# Interface variants of a minibinder against a LysR family regulator

The target is a bacterial regulatory helix-turn-helix protein of the LysR family, from Roseobacteraceae.

Target sequence: MDNWDDLRFLVALARTGTMKAAAQVLGTNTATVSRRIERLSETLGQPAFIKTTDGWKPSKAVEGLIHVAQSFDGQIQSALNAQSDADSAPVVIKMGSVPFVLRSVLAPGLQRDGAMLDGINMVFSDRVNKEGLGDHDLVIQYRRPEQGRVVTRKAGELSFRLFRPKGSISGAWAGLAESMDDDSLIQMAYAEFKCPPRLRVDNFHALQTLMKTLNLAAPLPDLVGMADPELEPVTPEAAPEIKDFWLFFHESRRSDPSIRRAVDFVLKAFEEAQFSDSAGTKAG

Starting binder sequence: HDPGETYVGVTPEQAELEEDVADAAGEVLTLLLNAPEIDRAVIKRALRILIDGFDRAPGYPEQEAADWLYLMKLIFGLTEEQHRELVREARQ

The two are predicted to dock like this:
């Protein structure tokens, strides 16, 4: 490993866990990633990564090296950004989020407070139920992370209900992926309708469209369902399900100004969404 | 200074020590970006900057400091003998 680029292959594979994902992050192919990691293994005199059922994991020989390499990579990015070249590309922040949060929380926040992100090129991607940061700089998810050398905080709380098309008397419903069936909101739907869902989709906005098209009930965030004039709560008097949202980023970035601004933006977007959510609940 | 933030997988005390060492790593990067060539003198200065950073962060784990120095060996393409000699010189 003779230069900066070889370090990026080490870090990318450690963060993503697969040669394919690492190649995507690096803008190259899997053969190149494999060859660079093989070169590192030769330098170490032993395998740098070990293939497991969960993907490629650093060997004990490189675990400590990975931590310092991630920190140094952060310094490289910070120094490139700090050069203040008038023609330099903006700072890039990759954010992973559950799909409806982008559309119903962050997008309204961008419209109102997008200036908080001036000079930052935000790259948003949908992400549900994955561990760690992967190739993202900032993640928003339902569960507090329990490992990974990260800084985390609660981003906010949002409410969820069962909805139906206005005036519908159908006893059928549409659901999410089968892997979500243990979720309390989904269990509320099973208890209410006493049948399996008629169809399944993998996000709430697809659910919103199909439930109206096919005259089915469905679980939705209140931000989605209460905002849709064609929908109504199935049981308006029932308390909604409240779900926590957590954000996290690598601890080495805790003082990175671009990360701090992105976090502040997310927190403000959730604060506004919670205010609208609360107001809708009270008005109901 | 966000009071709602917590650390996972690292203590706040360790994270602070790592930030002190990361500042030294940033100085190394600045040196390397401004050097017209990466010669032996530049490499020795880079190692000295890191060692001084470790000295300013009492309690920083010895293994992590060793991991930083090993990272420099890989970046600069040094043999084991070259690296050991340069580290010794940088400590003087």
């Amino acid at each position: 490993m003779d230069n900066w680029d070889d370090l990026r292959f080490l870090v990318a594979l450690a963060r993503t866990g697969t040669m394919k994902a690492a190649a995507q992050v690096l803008g190259t192919n899997t053969a190149t990633v494999s060859r660079r990691i093989e070169r590192l293994s030769e330098t170490l005199g032993q395998p740098a990564f070990i293939k497991t059922t969960d993907g490629w994991k650093p060997s004990k020989a490189v675990e400590g090296l990975i931590h310092v390499a991630q920190s140094f990579d952060g310094q490289i990015q910070s120094a490139l950004n700090a050069q203040s070249d008038a023609d330099s590309a903006p700072v890039v922040i990759k954010m992973g989020s559950v799909p409806f949060v982008l559309r119903s929380v962050l997008a309204p926040g961008l419209q109102r407070d997008g200036a908080m992100l001036d000079g930052i090129n935000m790259v948003f991607s949908d992400r549900v139920n994955k561990e760690g940061l992967g190739d993202h700089d900032l993640v928003i998810q339902y569960r507090r992370p329990e490992q990974g050398r990260v800084v985390t905080r609660k981003a906010g709380e949002l409410s969820f209900r069962l909805f139906r098309p206005k005036g519908s008397i159908s006893g059928a419903w549409a659901g999410l992926a089968e892997s979500m069936d243990d979720d309390s909101l989904i269990q509320m739907a099973y208890a209410e309708f006493k049948c399996p869902p008629r169809l399944r989709v993998d996000n709430f906005h697809a659910l919103q469209t199909l439930m109206k098209t096919l005259n089915l009930a469905a679980p939705l965030p209140d931000l989605v369902g209460m905002a849709d004039p064609e929908l109504e709560p199935v049981t308006p008097e029932a308390a909604p399900e409240i779900k926590d949202f957590w954000l996290f980023f690598h601890e080495s970035r805790r003082s990175d100004p671009s990360i701090r601004r992105a976090v502040d933006f997310v927190l403000k977007a959730f604060e506004e969404a919670q205010f609208s959510d609360s107001a809708g609940t009270k008005a109901g | 200074h966000d009071p709602g933030e917590t650390y996972v997988g690292v203590t706040p005390e360790q994270a602070e020590l790592e930030e002190d060492v990361a500042d030294a790593a940033g100085e190394v990067l600045t040196l390397l970006l401004n050097a017209p060539e990466i010669d032996r003198a530049v490499i020795k200065r880079a190692l000295r900057i890191l060692i001084d950073g470790f000295d300013r962060a009492p309690g920083y784990p010895e293994q992590e400091a060793a991991d930083w120095l090993y990272l420099m060996k890989l970046i600069f393409g040094l043999t084991e003998e070259q690296h050991r000699e340069l580290v010794r010189e940088a400590r003087q």

All structures and binding outcomes described here are computed, and none has been measured.

## The binder's helices and its short strand

The first step combines A15I+G77L. In the binder's first helix, A15 makes a backbone hydrogen bond to target R254, while G77, in a loop, only grazes target M1 and D2. The variant ranks about level with the starting design, which remains the baseline. I15 rests against target E251 and L77 against target N3, but binder E19 stops packing against R254. The added hydrophobic groups meet polar partners, which may explain why they bring no net gain.

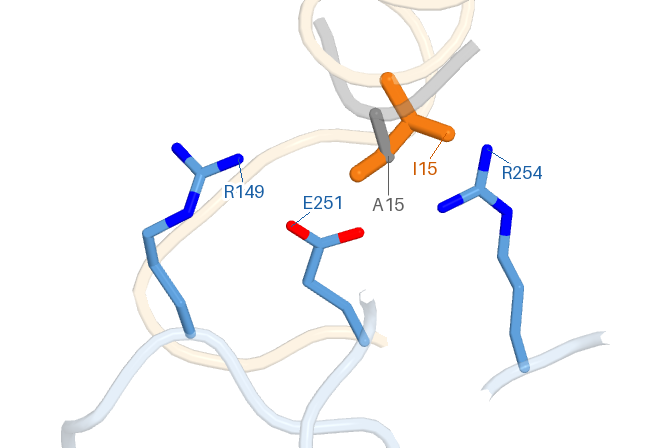
The A15I change beside target R149, E251 and R254, with the old side chain in gray, the new one in orange and target residues in blue. These views use one predicted model apiece and draw its polar contacts as dashes; the description keeps to bonds found in a majority of the models.

L33D+D67V alters L33, which lies at the fringe of target Q83, and D67, which sits in the third helix against target G64 and V68. The predicted effect is negative, and neither change is kept. The variant cannot be placed reliably on the target, so its contacts are unknown. Either a new charge at position 33 or the loss of one at position 67 could be responsible.

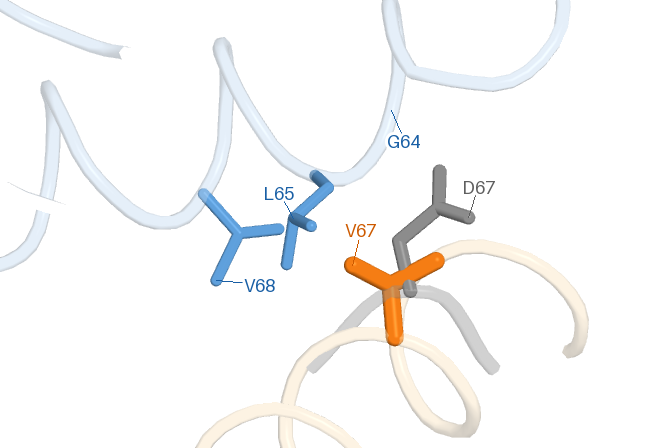
The D67V change, shown with target G64, L65 and V68.

The next step is Y7V+A22Q. Y7, on the binder's strand, lies against target V151, E251 and R254, and A22, in the first helix, scarcely reaches target Q75. The pair outperforms the baseline in silico by a wide margin and replaces it. V7 packs against target R149, V151 and E251, while Q22 hydrogen-bonds to target S71 and Q75. Backbone hydrogen bonds also appear from binder T6 to target T152 and from binder G26 to target Q75. Valine favors strands, and glutamine can reach polar partners that alanine cannot, so both changes plausibly contribute.

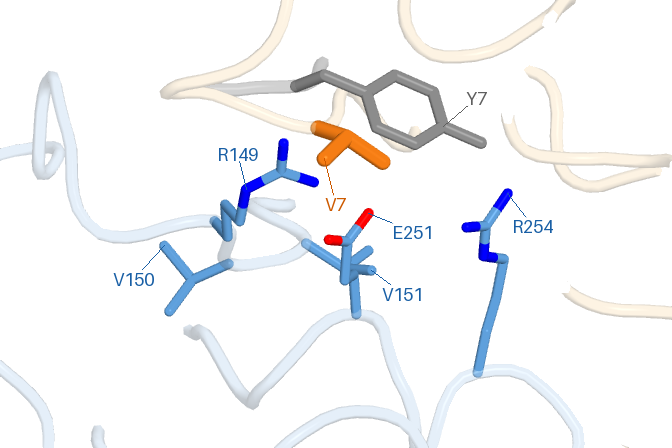
The Y7V change among target R149, V150, V151, E251 and R254.

E5K+D67N replaces acidic residues at separate sites. Binder E5 forms a salt bridge with target R260 and leans on V151 and R153, while binder D67 contacts target G64, L65 and V68. The combination is expected to reduce affinity and is dropped. N67 retains those neighbors and adds a hydrogen bond to the G64 backbone, whereas K5 loses the salt bridge and brings a positive charge close to target R254. Repulsion is a likely cause, although a cost from replacing D67 cannot be excluded.

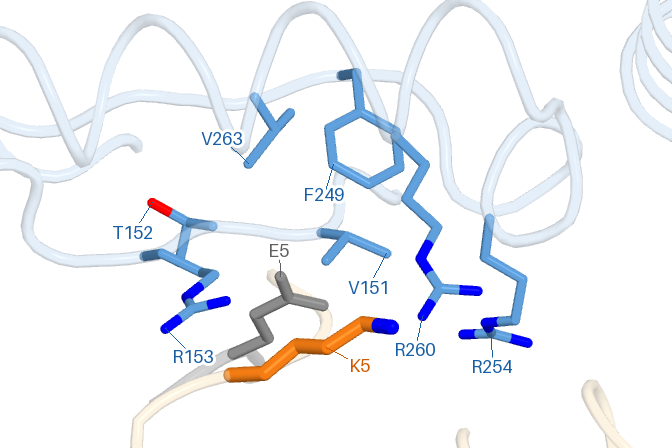
The E5K change, with nearby target residues including V151, R153, R254 and R260.

In E18P+W68Y, the original E18 forms a salt bridge with target R149 but also sits near the like charge of target E251. Binder W68 covers target V68, S71 and F72. This variant ranks far worse, and the baseline stands. No dependable bound structure emerges to explain the result. Proline may disrupt the first helix, and tyrosine may cover the target's helical surface less fully than tryptophan does.

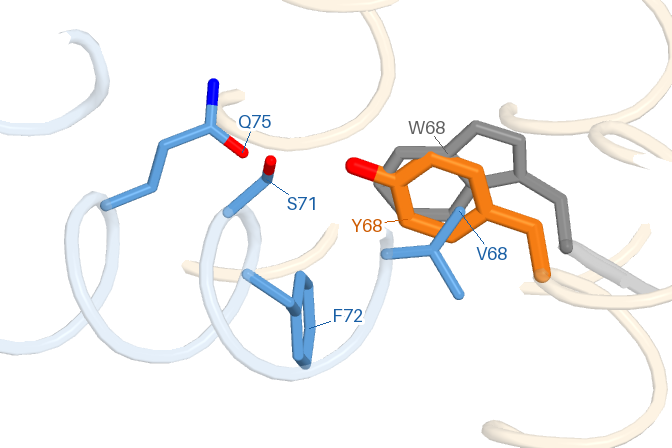
The W68Y change opposite target V68, S71, F72 and Q75.

D2Y+V8A+V10L involves the binder's strand and its flanking loops. D2 makes only glancing contact with target R260, and V10 lies on target R149. V8 meets target E146, Q147 and T152 while its backbone pairs with those of R149 and V150. The modelled interface improves, and all three changes enter the baseline. Y2 lies against target R254 and R260, L10 stays on R149, and A8 keeps the backbone pairing while contacting target P145, E146 and Q147. Binder P3 and G9 gain backbone hydrogen bonds to target R153 and E146, respectively. The whole segment may sit more closely, but no single change can be credited.

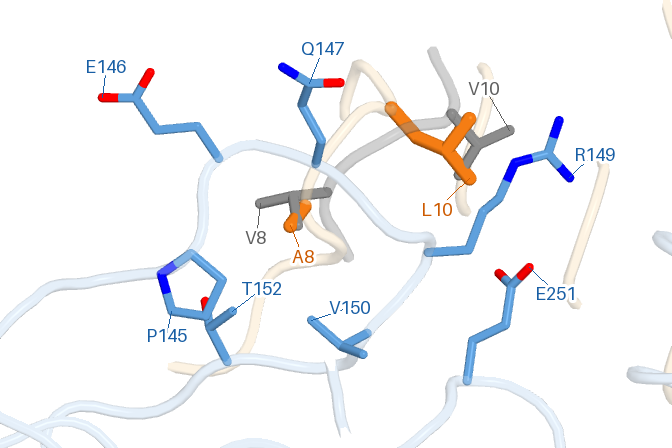
The V8A+V10L changes, with target residues including P145, E146, Q147, R149 and V150.

## The target's helical face

E19W+W68I changes E19, now only marginally in contact with target R254, and W68, which spans target V68, S71 and F72. The predicted effect is strongly negative, and the pair is discarded. W19 packs against R254, but I68 reaches only target V68, and binder Q22 loses a hydrogen bond to target Q75. Both replacements of W68 accompany large losses, suggesting that its broad ring matters, although neither is tested alone.

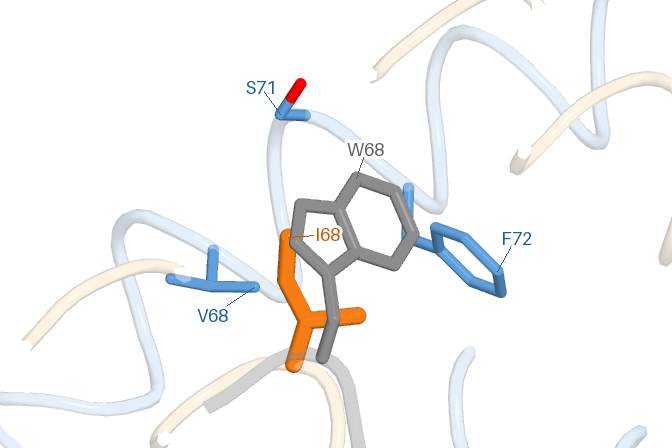
The W68I change beside target V68, S71 and F72.

The following step is E18S+L29A. Binder E18 lies between an attractive target R149 and a repulsive target E251, and binder L29 contacts target F72, Q75, I76 and A79. Together the changes are expected to enhance affinity, and both are carried forward. S18 hydrogen-bonds to E251, and A29 keeps all of the leucine's partners except A79. Binder L33 now settles against target A79 and L80, and binder Q22 against E251. Relief of repulsion may outweigh the lost salt bridge, and the smaller side chains may let the helix seat more closely.

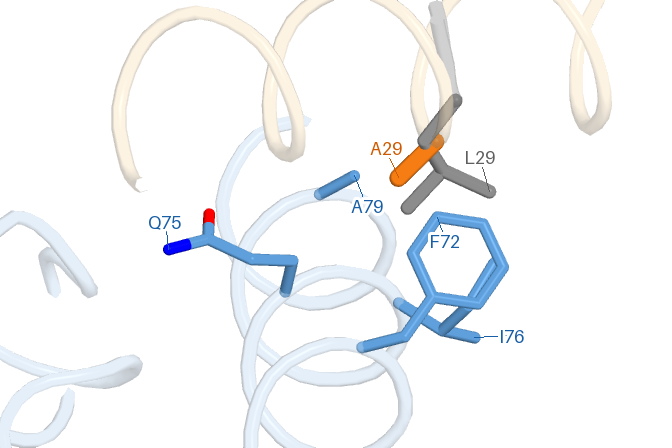
The L29A change facing target F72, Q75, I76 and A79.

L33M+F76A replaces the leucine resting on target A79 and L80, along with a third-helix phenylalanine that merely brushes target N3. The ranking is essentially unchanged, so the baseline is retained. M33 keeps the leucine's partners and also reaches target I76, while A76 remains marginal. Methionine seems to serve as well as leucine on this hydrophobic patch, and the ring at binder position 76 probably adds little to the interface.

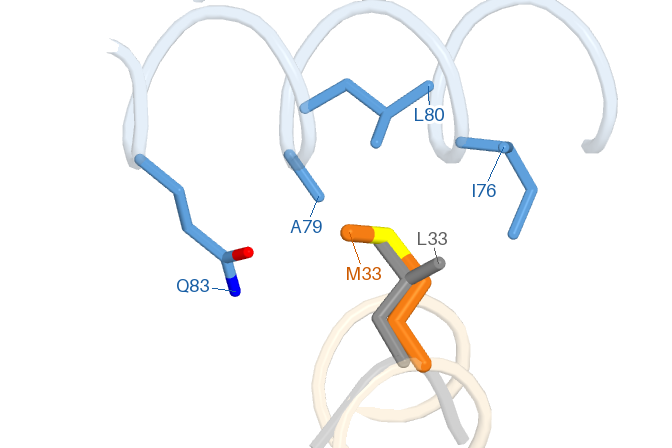
The L33M change near target I76, A79, L80 and Q83.

## The strand pairing

In T6H+V28A, the outgoing T6 hydrogen-bonds to target R144 and T152 and pairs with the T152 backbone, while V28 touches target F72. The predicted effect is neutral, and neither change is adopted. H6 preserves the backbone pairing but loses the bond to R144, and A28 has no persistent target contact. This tolerance suggests that the backbone does much of the work at position 6.

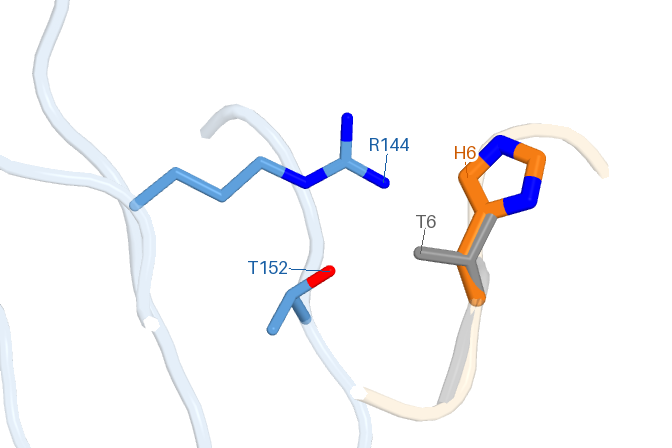
The T6H change alongside target R144 and T152.

A8V+T30E restores valine where A8 contacts target E146 and Q147 and pairs with the backbones of R149 and V150. It also replaces T30, which is only loosely associated with target A79 and Q83. The variant performs on a par with the baseline in silico and is not kept. V8 adds packing against target P145, V150 and T152, but its backbone bond to R149 disappears, as does that between binder G9 and target E146. E30 stays peripheral. Extra packing may offset lost hydrogen bonds, and alanine at position 8 does not appear essential to the earlier gain.

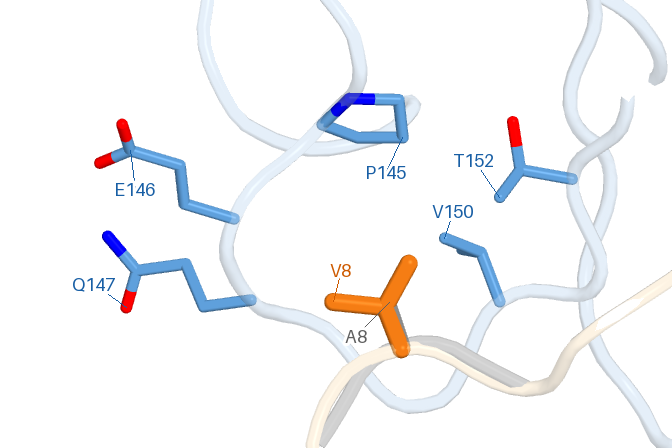
The A8V change among target P145, E146, Q147, V150 and T152.

## The binder's N-terminal loop and the helical contacts

Y2E+Q22Y+N34L affects Y2, which lies on target R254 and R260; Q22, which hydrogen-bonds to target S71 and Q75; and N34, which hydrogen-bonds to target Q83. The modelled interface deteriorates, leaving the baseline in place. E2 and L34 hardly engage the target. Y22 keeps a backbone hydrogen bond to Q75 and bonds to target E251, but glutamine's side-chain bonds are gone, as is the bond from binder S18 to E251. Disruption of this polar network is a plausible cause, though the losses at positions 2 and 34 may share in it.

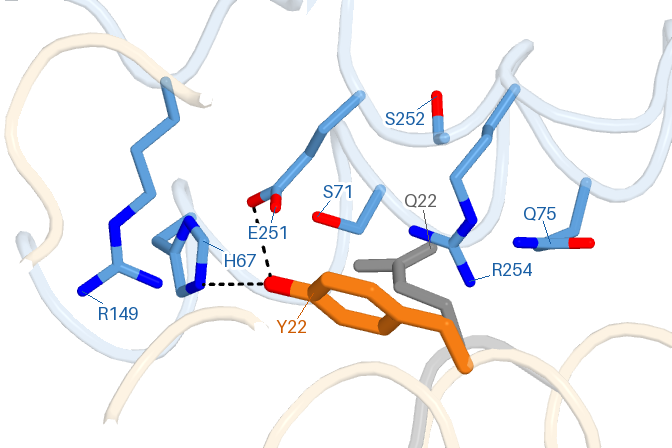
The Q22Y change, with surrounding target residues including S71, Q75, E251 and S252.

Y2W+I75Q exchanges the tyrosine on target R254 and R260, together with a third-helix isoleucine nestled against target W4, L7 and F72. Little difference in affinity is expected, and the baseline holds. W2 spreads across target R153, F249, R260, V263 and L267 and hydrogen-bonds to target D264, while binder E5 shifts its salt bridge from R260 to R254. The binder's new Q75 keeps W4 and L7 but loses F72. A gain in the loop could be masking a cost in the helix, or both changes could be neutral.

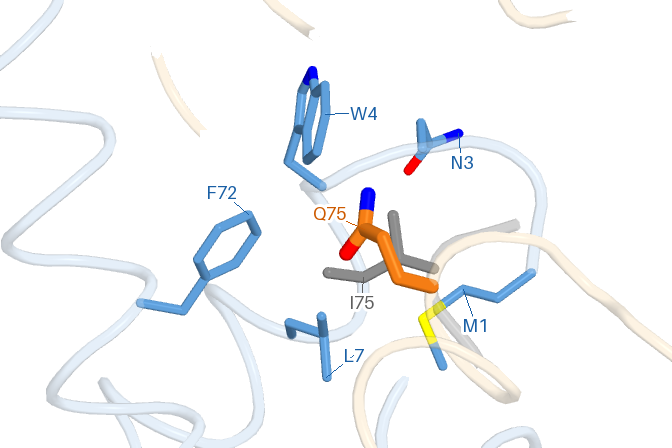
The binder's I75Q change beside target M1, N3, W4, L7 and F72.

Y2Q+M72Y removes the ring that lies on target R254 and R260 and introduces one where binder M72 meets target F72. The design ranks about the same, so the baseline is again retained. Q2 only skims R260, and Y72 maintains contact with target F72, which binder V28 and A29 no longer touch. Unless the changes compensate for each other, position 2 appears not to require an aromatic residue.

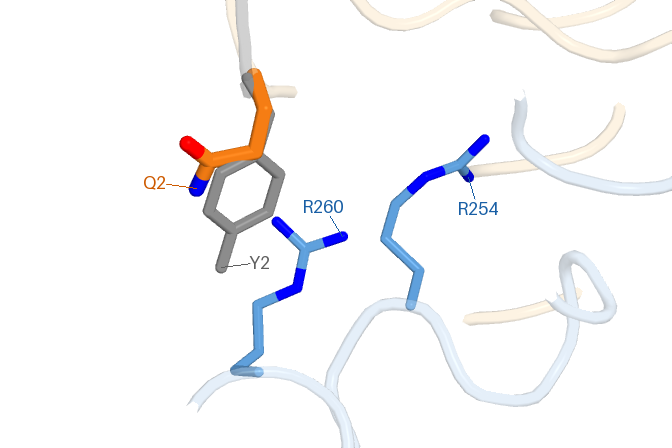
The Y2Q change next to target R254 and R260.

## The interface as a whole

The best design carries D2Y+Y7V+V8A+V10L+E18S+A22Q+L29A. It ranks far better than the starting binder, and its interface is predicted with confidence.

Final binder sequence: HYPGETVAGLTPEQAELSEDVQDAAGEVATLLLNAPEIDRAVIKRALRILIDGFDRAPGYPEQEAADWLYLMKLIFGLTEEQHRELVREARQ

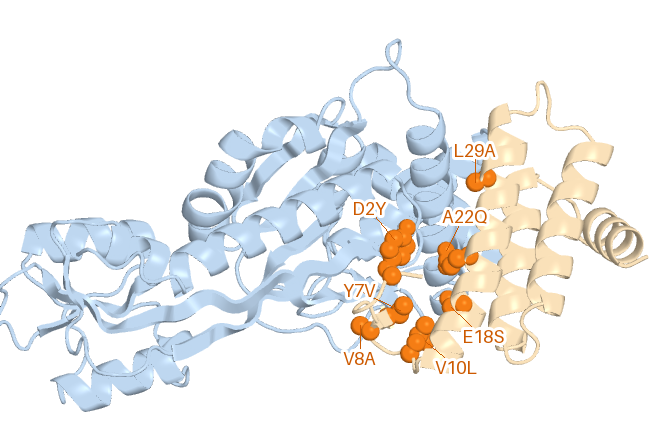
The whole final complex, with the target in pale blue, the binder in pale orange and side chains that differ from the start as orange spheres.

The predictions favor a binder that engages both the target's strand edge and its helical face. At the strand, binder positions 6, 8 and 9 pair through their backbones with target T152, V150, R149 and E146, and positions 6 and 8 tolerate some side-chain variation. The best-ranked arrangement has a compact valine at position 7, leucine at position 10 and glutamate at position 5, opposite target R260. Position 2 appears to accept tyrosine, tryptophan or glutamine.

In the first helix, the models favor a small, uncharged hydrogen-bonding residue at position 18 beside target E251, and glutamine at position 22 to bridge target S71 and Q75. Alanine suits position 29, and leucine or methionine at position 33 covers target A79 and L80. In the third helix, binder W68, L71, M72 and I75 form a hydrophobic surface around target F72, with I75 extending to W4 and L7.

The lower-ranked variants argue against a positive charge at binder position 5, proline at 18, bulky aromatics at 19 or 22, acidic residues at 2 or 33, and replacement of D67 or, especially, W68. Because every change is made in combination with others, each of these positional preferences remains an inference.